Interviewer: This site on a HEPN domain-containing protein mixes greasy helical surface with charged side chains. How does a nanobody cover the first without burying the second unpaired?

The target is: MNHHDEASLRSAISRAYYGVFCISRNKKDFKNYKLKKGENIHRIIINKYKNSHDNNEKIVGKYLDDLRRNRNYSDYDEDKTIDFELAQRVLIKTKKILDNLGIKL

The starting nanobody is: EVQLVESGGGVVQPGGSLRLSCAASGSISDIIMMAWYRQAPGKQRELVALIFGSGFTLSADSVKGRFTISRVNAKDTVYLQMNSLRPEDTALYYCYMVVEPGGEEGDYWGQGTLVTVSS

Structure prediction before any mutation:
Amino acid sequence: MNHHDEASLRSAISRAYYGVFCISRNKKDFKNYKLKKGENIHRIIINKYKNSHDNNEKIVGKYLDDLRRNRNYSDYDEDKTIDFELAQRVLIKTKKILDNLGIKL
Amino acid sequence: EVQLVESGGGVVQPGGSLRLSCAASGSISDIIMMAWYRQAPGKQRELVALIFGSGFTLSADSVKGRFTISRVNAKDTVYLQMNSLRPEDTALYYCYMVVEPGGEEGDYWGQGTLVTVSS
């Protein structure tokens, strides 16, 4: 995989986060929440899950937070093997989020 | 604004097949994820299958092996091929789509297409 493919892979990882974030937000009926000044909807949703009394929801919050940090990760110039390993970890976390939302996949 | 139009619903006997389609209209740039949900009367809406722009798909266990989600690459259209239909598959089926945000949240729902599985 060349450097162009690495940028494309990084973009695909970020887009996967947004997809499962939307599913998670909708599960909490938060799509139409009106943000107050200084609020970040991603942090609000992640914290709602992380602070839940339901252990499955805590796991959702943990993995959403992990995926969000991976999206924000600055340059990590590793070989192509590391890039594919990151994509596999994102896939695993995505499936765990969906499983713990009660979506049997 | 993006509008989703579902089609292909109808009445079918148990064991039959249907193909649902969902077309996006309006100004749409990039589709991140497309999905089908369903809602039977008196029940919560549930995810049936999803497909990411990468082609990666997931299906609910209840439909695994019977339903296949797919996408036409050059069109903003997603399909749900439904085989070996059962009475418990009777529901209103909704198309759901997540697109690249342009300043507002970029996810959309269709109005639904009814699937009735009955003898």
């Amino acid at each position: 995989m060349n450097h162009h493919d690495e940028a494309s892979l990084r973009s695909a990882i970020s887009r996967a986060y947004y997809g499962v974030f939307c599913i998670s937000r909708n599960k909490k009926d938060f799509k139409n929440y009106k943000l107050k000044k200084g609020e970040n909807i991603h942090r609000i949703i992640i914290n709602k899950y992380k602070n839940s009394h339901d252990n499955n929801e805590k796991i959702v919050g943990k993995y959403l937070d992990d995926l969000r940090r991976n999206r924000n990760y600055s340059d990590y110039d590793e070989d192509k093997t590391i890039d594919f390993e990151l994509a596999q970890r994102v896939l695993i976390k995505t499936k765990k989020i969906l499983d713990n939302l009660g979506i049997k996949l | 604004e993006v509008q989703l139009v579902e089609s292909g619903g109808g009445v079918v006997q148990p064991g039959g097949s249907l193909r649902l389609s969902c077309a996006a209209s309006g100004s749409i740039s990039d589709i991140i994820m497309m999905a089908w949900y369903r809602q039977a009367p008196g029940k919560q809406r549930e995810l049936v299958a999803l497909i990411f722009g990468s082609g990666f798909t997931l299906s609910a266990d209840s439909v695994k092996g019977r339903f296949t989600i797919s996408r036409v690459n050059a069109k903003d259209t997603v399909y749900l091929q439904m085989n070996s239909l059962r009475p418990e598959d009777t529901a209103l089926y909704y198309c759901y789509m997540v697109v690249e945000p342009g300043g507002e949240e970029g996810d959309y729902w269709g109005q639904g297409t009814l699937v009735t599985v009955s003898s």

Designer: That is the chemical problem. All structures and outcomes here reflect how a prediction model sees the interface, and none is measured. Numbering runs sequentially along each chain, without an antibody scheme.

At the start, the binder's CDR1 meets target R15, Y18, G19 and I23, and CDR2 lies against target A16 and the stretch from L91 to L105. CDR3 reaches target Y18, C22, R25, N26 and K31. Each step edits the current lead, the best design so far, and is compared with it.

Interviewer: What comes of S to M at position 59, with G to R at position 102?

Designer: The pair ranks better and becomes the current lead. Binder S59 grazes target K104 and L105, M59 grazes only L105, and position 102 makes no lasting contact either way. Binder L47 gains contact with target L105, but little here explains the improvement.

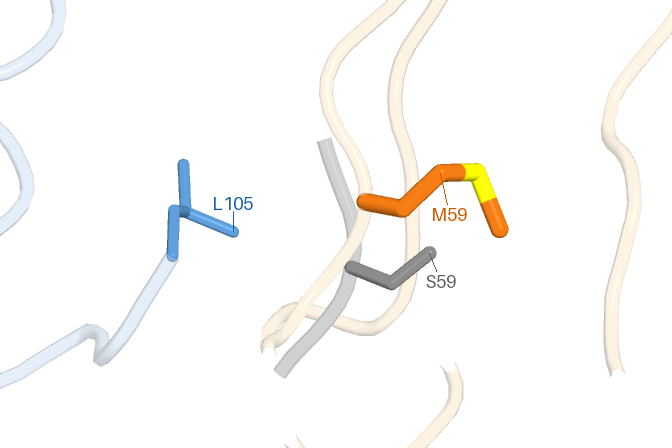
S to M at position 59 near target L105, with the old side chain gray, the new one orange and target residues blue. In every panel, a dashed line is a polar contact in that particular model; the text follows the consensus of the predictions, so the two can differ.

Interviewer: And M to F at position 33?

Designer: It ranks worse. Both side chains touch target G19 and I23, but binder F52 loses target A16, and binder D107 its hydrogen bond to target N26. A rigid ring may fit this spot less easily than flexible methionine.

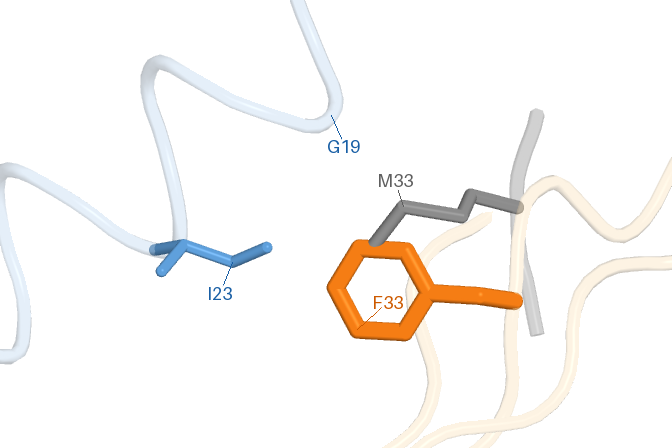
M to F at position 33, beside target G19 and I23.

Interviewer: What about L to R at position 58, in CDR2?

Designer: This is predicted to bind better, so it is carried forward. Leucine rests against target K95 and L105. Arginine lies along target L98, I103 and L105 and forms a salt bridge with D99, plausibly suiting a greasy patch with an acidic edge. Binder Y37 also gains contact with target I23 and N26, while binder D107 lets go of target N26 and K31.

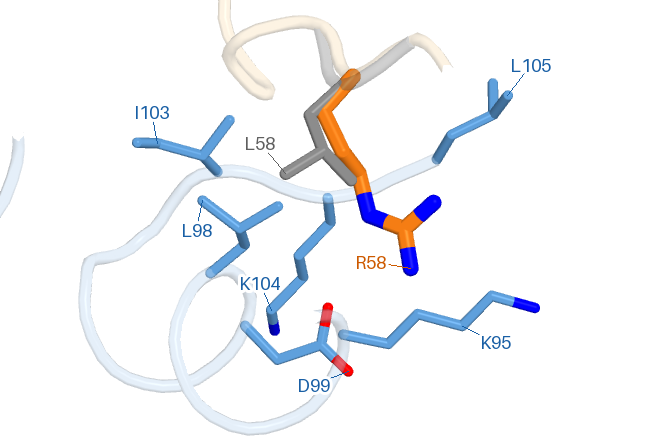
L to R at position 58, with the old binder laid onto the new pose, near target L98, D99, I103 and L105.

Interviewer: Suppose we take F to L at position 56 and Y to S at position 96.

Designer: That ranks far worse, and the model cannot place the binder reliably. In the current lead, binder F56 covers target K95 and L98, and binder Y96 hydrogen-bonds to target R25 and N26. Losing either ring could matter.

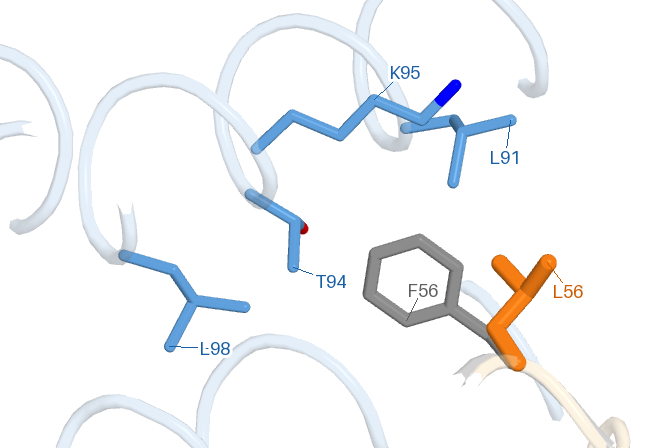
F to L at position 56, laid onto the earlier design's pose, near target K95 and L98.

Interviewer: How about M to L at position 33, again with Y to S at position 96?

Designer: Predicted binding is worse. Binder L33 keeps target I23 and adds G19, but S96 makes no sustained contact. Serine is probably too short to reach target R25 and N26 as tyrosine does, though leucine may share the blame.

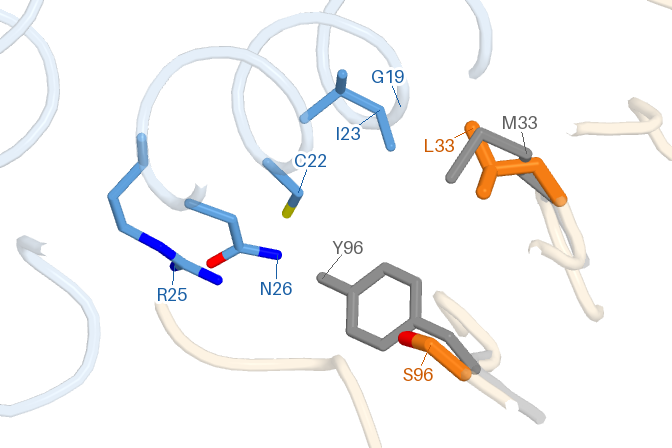
M to L at position 33 and Y to S at position 96, near target G19, I23, R25 and N26.

Interviewer: What if R returns to L at position 58, alongside P to V at position 101?

Designer: The ranking is about the same, and the current lead stays. The salt bridge to target D99 goes, and binder V101 loses proline's contact with target Y18. Binder D61 and D107 regain hydrogen bonds to target K104 and N26, which may compensate. So arginine helps on its own but seems dispensable in this combination.

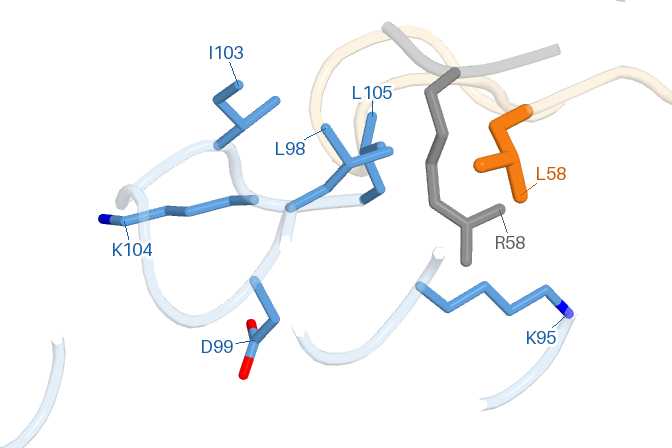
R to L at position 58, near target K95, D99 and L105.

Interviewer: Consider L to I at position 50 with Y to L at position 96.

Designer: The result ranks far worse, with no trustworthy docked arrangement. Binder L50 only skims target I23 and L98 in the current lead. Leucine at 96 cannot make tyrosine's hydrogen bonds to target R25 and N26, a likely cost, although the edits are not separated.

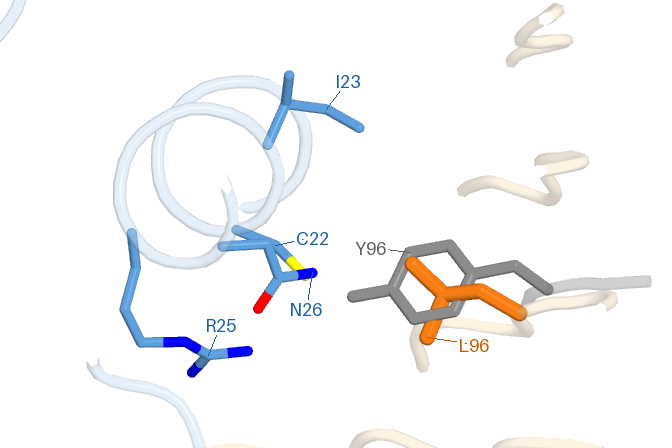
Y to L at position 96, near target R25 and N26.

Interviewer: How does D to Q at position 30 fare, in CDR1?

Designer: It ranks level with the current lead and is not kept. The salt bridge with target R15 becomes a simple contact, and binder K64 gains a hydrogen bond to the backbone of target L105. That charge pair appears optional.

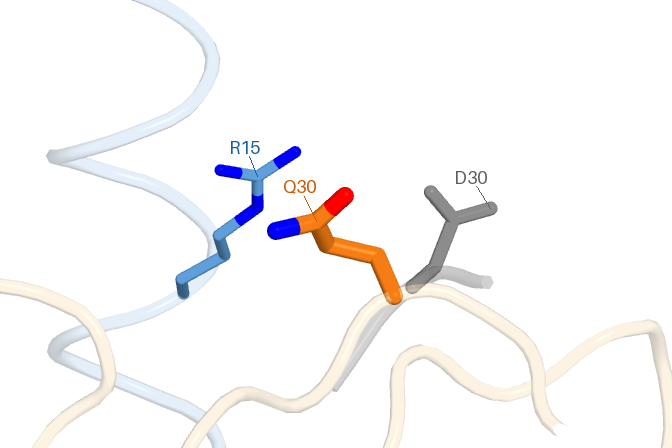
D to Q at position 30, beside target R15.

Interviewer: And F to S at position 56, together with D to E at position 107?

Designer: Predicted binding hardly changes, so neither is kept. Binder S56 gives up target K95 and L98, while E107 preserves the salt bridge with target R25 and adds contact with C22. The ring at 56 looks expendable here, which points suspicion at position 96 for the earlier collapse.

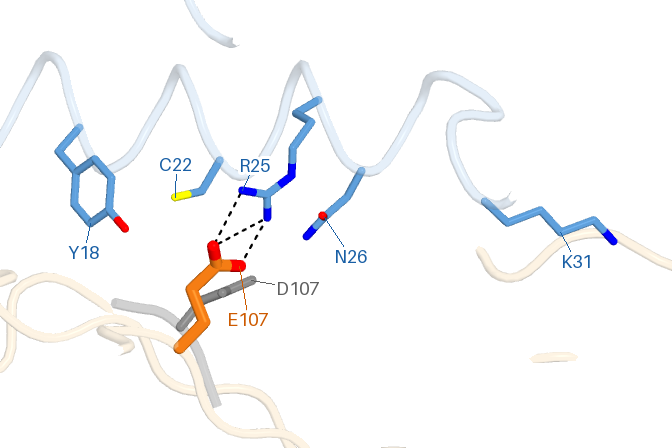
D to E at position 107, near target C22 and R25.

Interviewer: What happens with F to W at position 52 and M back to S at position 59?

Designer: It ranks better, and both edits enter the current lead. Binder F52 touches target G19, whereas W52 spreads across A16, G19, V20 and T94. Alanine and glycine leave room on a helix face that a broad ring can plausibly fill. Binder S59 also makes a backbone-to-backbone hydrogen bond with target K104, so the credit cannot be assigned to either alone.

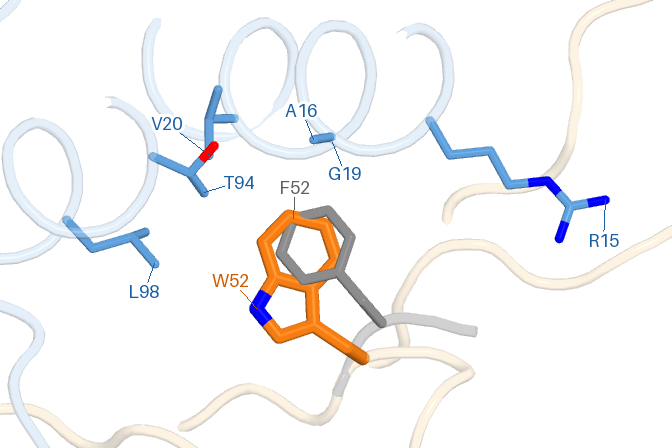
F to W at position 52, near target A16, G19, V20 and T94.

Interviewer: Then W to Y at position 52, with S to E at position 59?

Designer: Those rank worse. Binder Y52 hydrogen-bonds to the backbone of target A16 and V20 but no longer nestles against V20. Binder E59 loses the backbone bond to target K104, and binder R58 loses one to target I103. The new polar contacts apparently do not repay these losses.

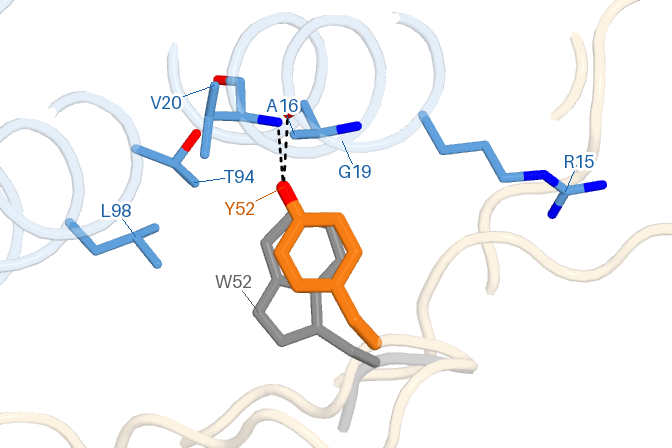
W to Y at position 52, near target A16, G19, V20 and T94.

Interviewer: What of D to W at position 30 and P to A at position 101?

Designer: The ranking stays about level, and the current lead stands. Binder W30 still leans on target R15 without the salt bridge, and A101 leaves target Y18. Both positions seem tolerant, though binder F56 regaining target K95 and L98 may offset a cost.

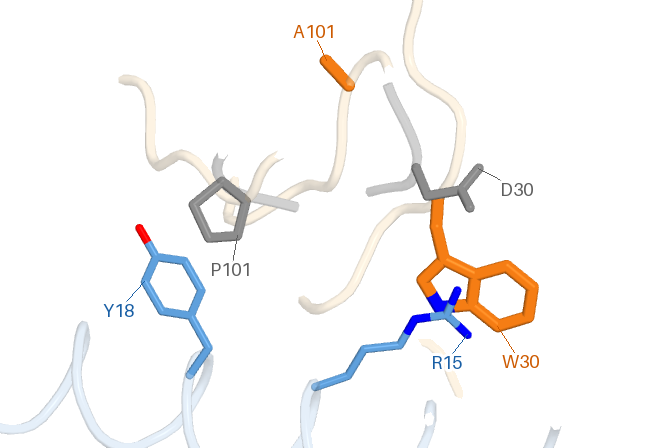
D to W at position 30 and P to A at position 101, near target R15 and Y18.

Interviewer: And E to R at position 100, in CDR3?

Designer: The design is predicted to bind worse. Binder E100 forms a salt bridge with target R15, and arginine puts a positive charge beside it instead. Repulsion is the natural inference. Binder G106 also loses its backbone hydrogen bond to target Y18.

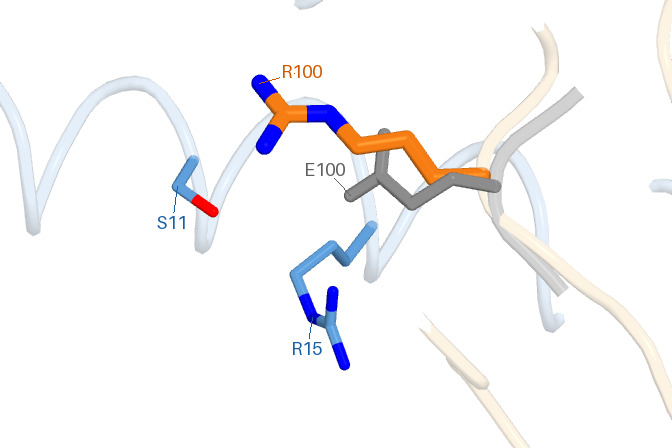
E to R at position 100, near target S11 and R15.

Interviewer: What does L to I at position 50 do by itself?

Designer: It ranks worse. The side chain trades target I103 for I23 and L98, while binder M33 loses target G19 and binder W52 loses target T94. Branching nearer the backbone may disturb the neighbors' fit. This edit could therefore have contributed when paired with leucine at 96.

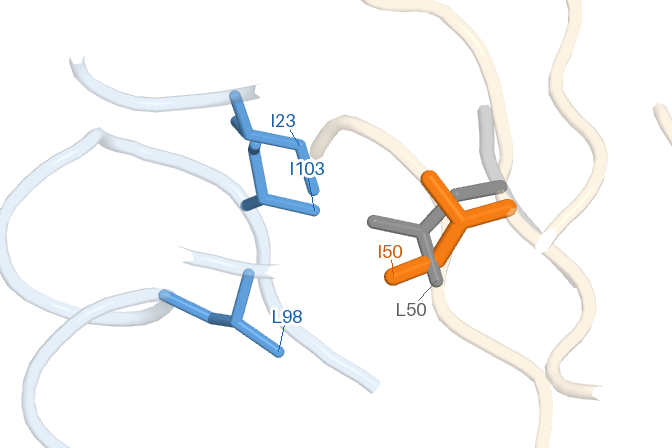
L to I at position 50, among target I23, L98 and I103.

Interviewer: How about I to Q at position 32 and E to W at position 105?

Designer: Together they rank far worse. Binder I32 sits against target R15 and Y18; glutamine keeps R15 and hydrogen-bonds to its backbone, but leaves Y18. Binder W105 settles against both, where glutamate only brushed target Y18 and R25. Lost nonpolar contact at 32 or added bulk at 105 could be responsible.

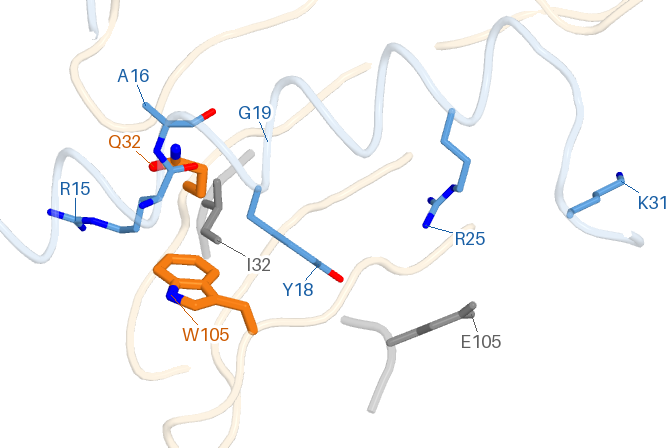
I to Q at position 32 and E to W at position 105, near target R15 and Y18.

Interviewer: And I to D at position 32, with G to I at position 106?

Designer: This ranks far worse, and the model finds no dependable placement. Aspartate puts a charge where isoleucine meets target R15 and Y18. Binder G106 hydrogen-bonds to target Y18 through its backbone, and a branched side chain might prevent that approach. Either could be costly.

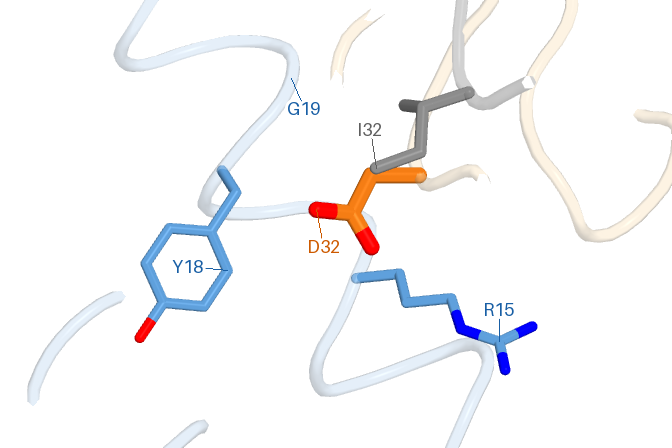
I to D at position 32, near target R15, Y18 and G19.

Interviewer: What about S to D at position 29?

Designer: It ranks about the same and is left behind. Neither side chain stays in touch with the target, so the added charge presumably has little to act on.

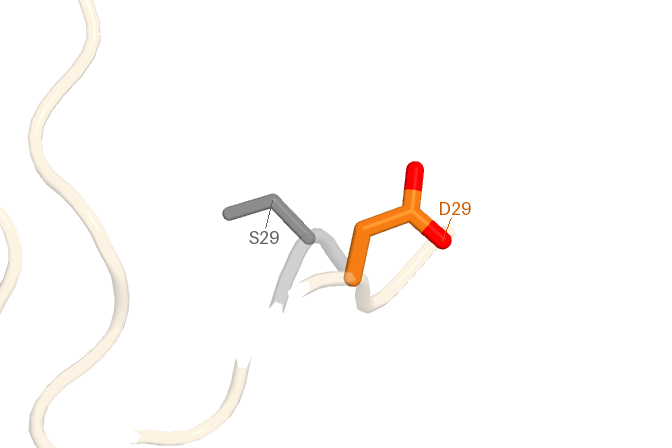
S to D at position 29, with no target residue close enough to draw.

Interviewer: Take P to Y at position 101 with E to Q at position 105.

Designer: Predicted binding is essentially unchanged, so the current lead holds. Binder Y101 drops proline's contact with target Y18, while Q105 moves against that ring and hydrogen-bonds to target S14. Binder I32 also loses target Y18, so that contact alone is unlikely to explain the trouble with edits at 32.

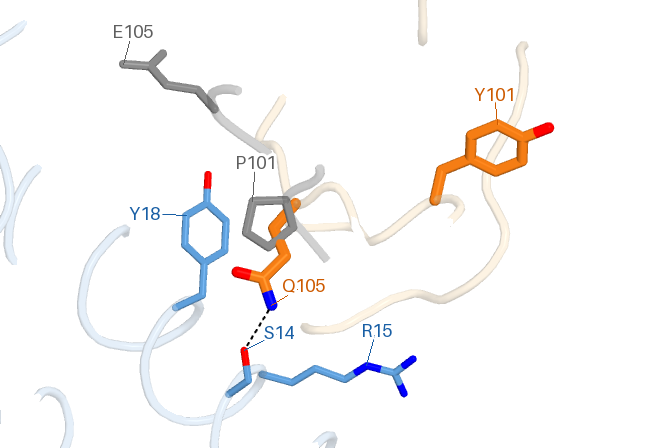
E to Q at position 105 and P to Y at position 101, with the old binder laid onto the new pose, near target S14 and Y18.

Interviewer: And I to Y at position 32, with S to Y at position 59?

Designer: The pair ranks far worse. Binder Y32 still meets target R15 and Y18, but Y59 only grazes target I103 and K104 and lacks serine's backbone bond. Binder Y37 also loses target N26. The larger rings may shift the fit, though the contacts do not identify a culprit.

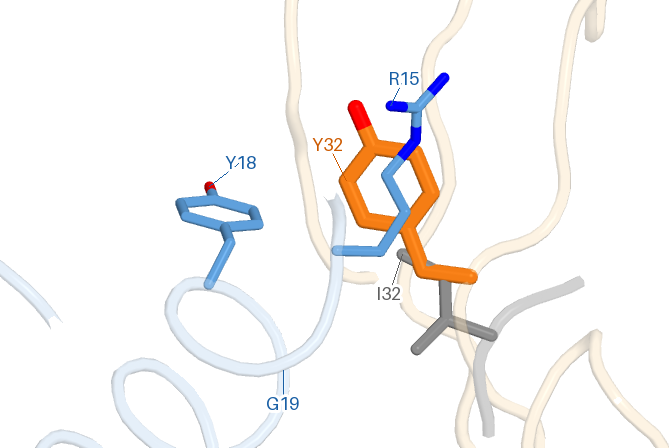
I to Y at position 32, near target R15, Y18 and G19.

Interviewer: Which design comes out best overall?

Designer: The one with F to W at position 52, L to R at position 58 and G to R at position 102, with serine restored at 59. It ranks far better than the start, and its predicted interface is moderately confident.

Its sequence is: EVQLVESGGGVVQPGGSLRLSCAASGSISDIIMMAWYRQAPGKQRELVALIWGSGFTRSADSVKGRFTISRVNAKDTVYLQMNSLRPEDTALYYCYMVVEPRGEEGDYWGQGTLVTVSS

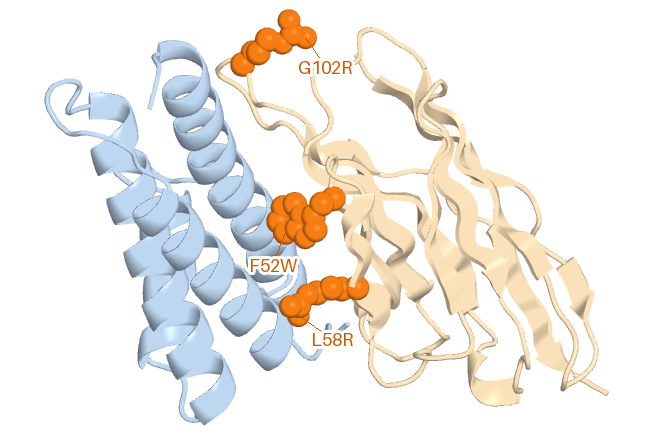
The whole final complex, with the target pale blue, the binder pale orange and side chains that differ from the start as orange spheres.

Interviewer: So what does this target want from a binder?

Designer: The predictions favor nonpolar coverage with well-placed polar partners around it. On the binder, that means a broad ring at 52 over target A16, G19, V20 and T94, methionine at 33 against target G19 and I23, and leucine at 50 beside target I103. Arginine at 58 suits the patch around target L98 and D99, with serine at 59 allowing a backbone bond to target K104.

They also favor keeping binder I32 against target R15 and Y18, and binder Y96 bonded to target N26. Every replacement at either position ranks worse, although always alongside another edit. Acidic side chains at binder positions 100 and 107 pair with target R15 and R25.

Binder positions 29, 30 and 101 look forgiving. The predictions argue against a positive charge at 100, phenylalanine at 33 and isoleucine at 50, and against assuming that a new hydrogen bond will repay a poorer fit.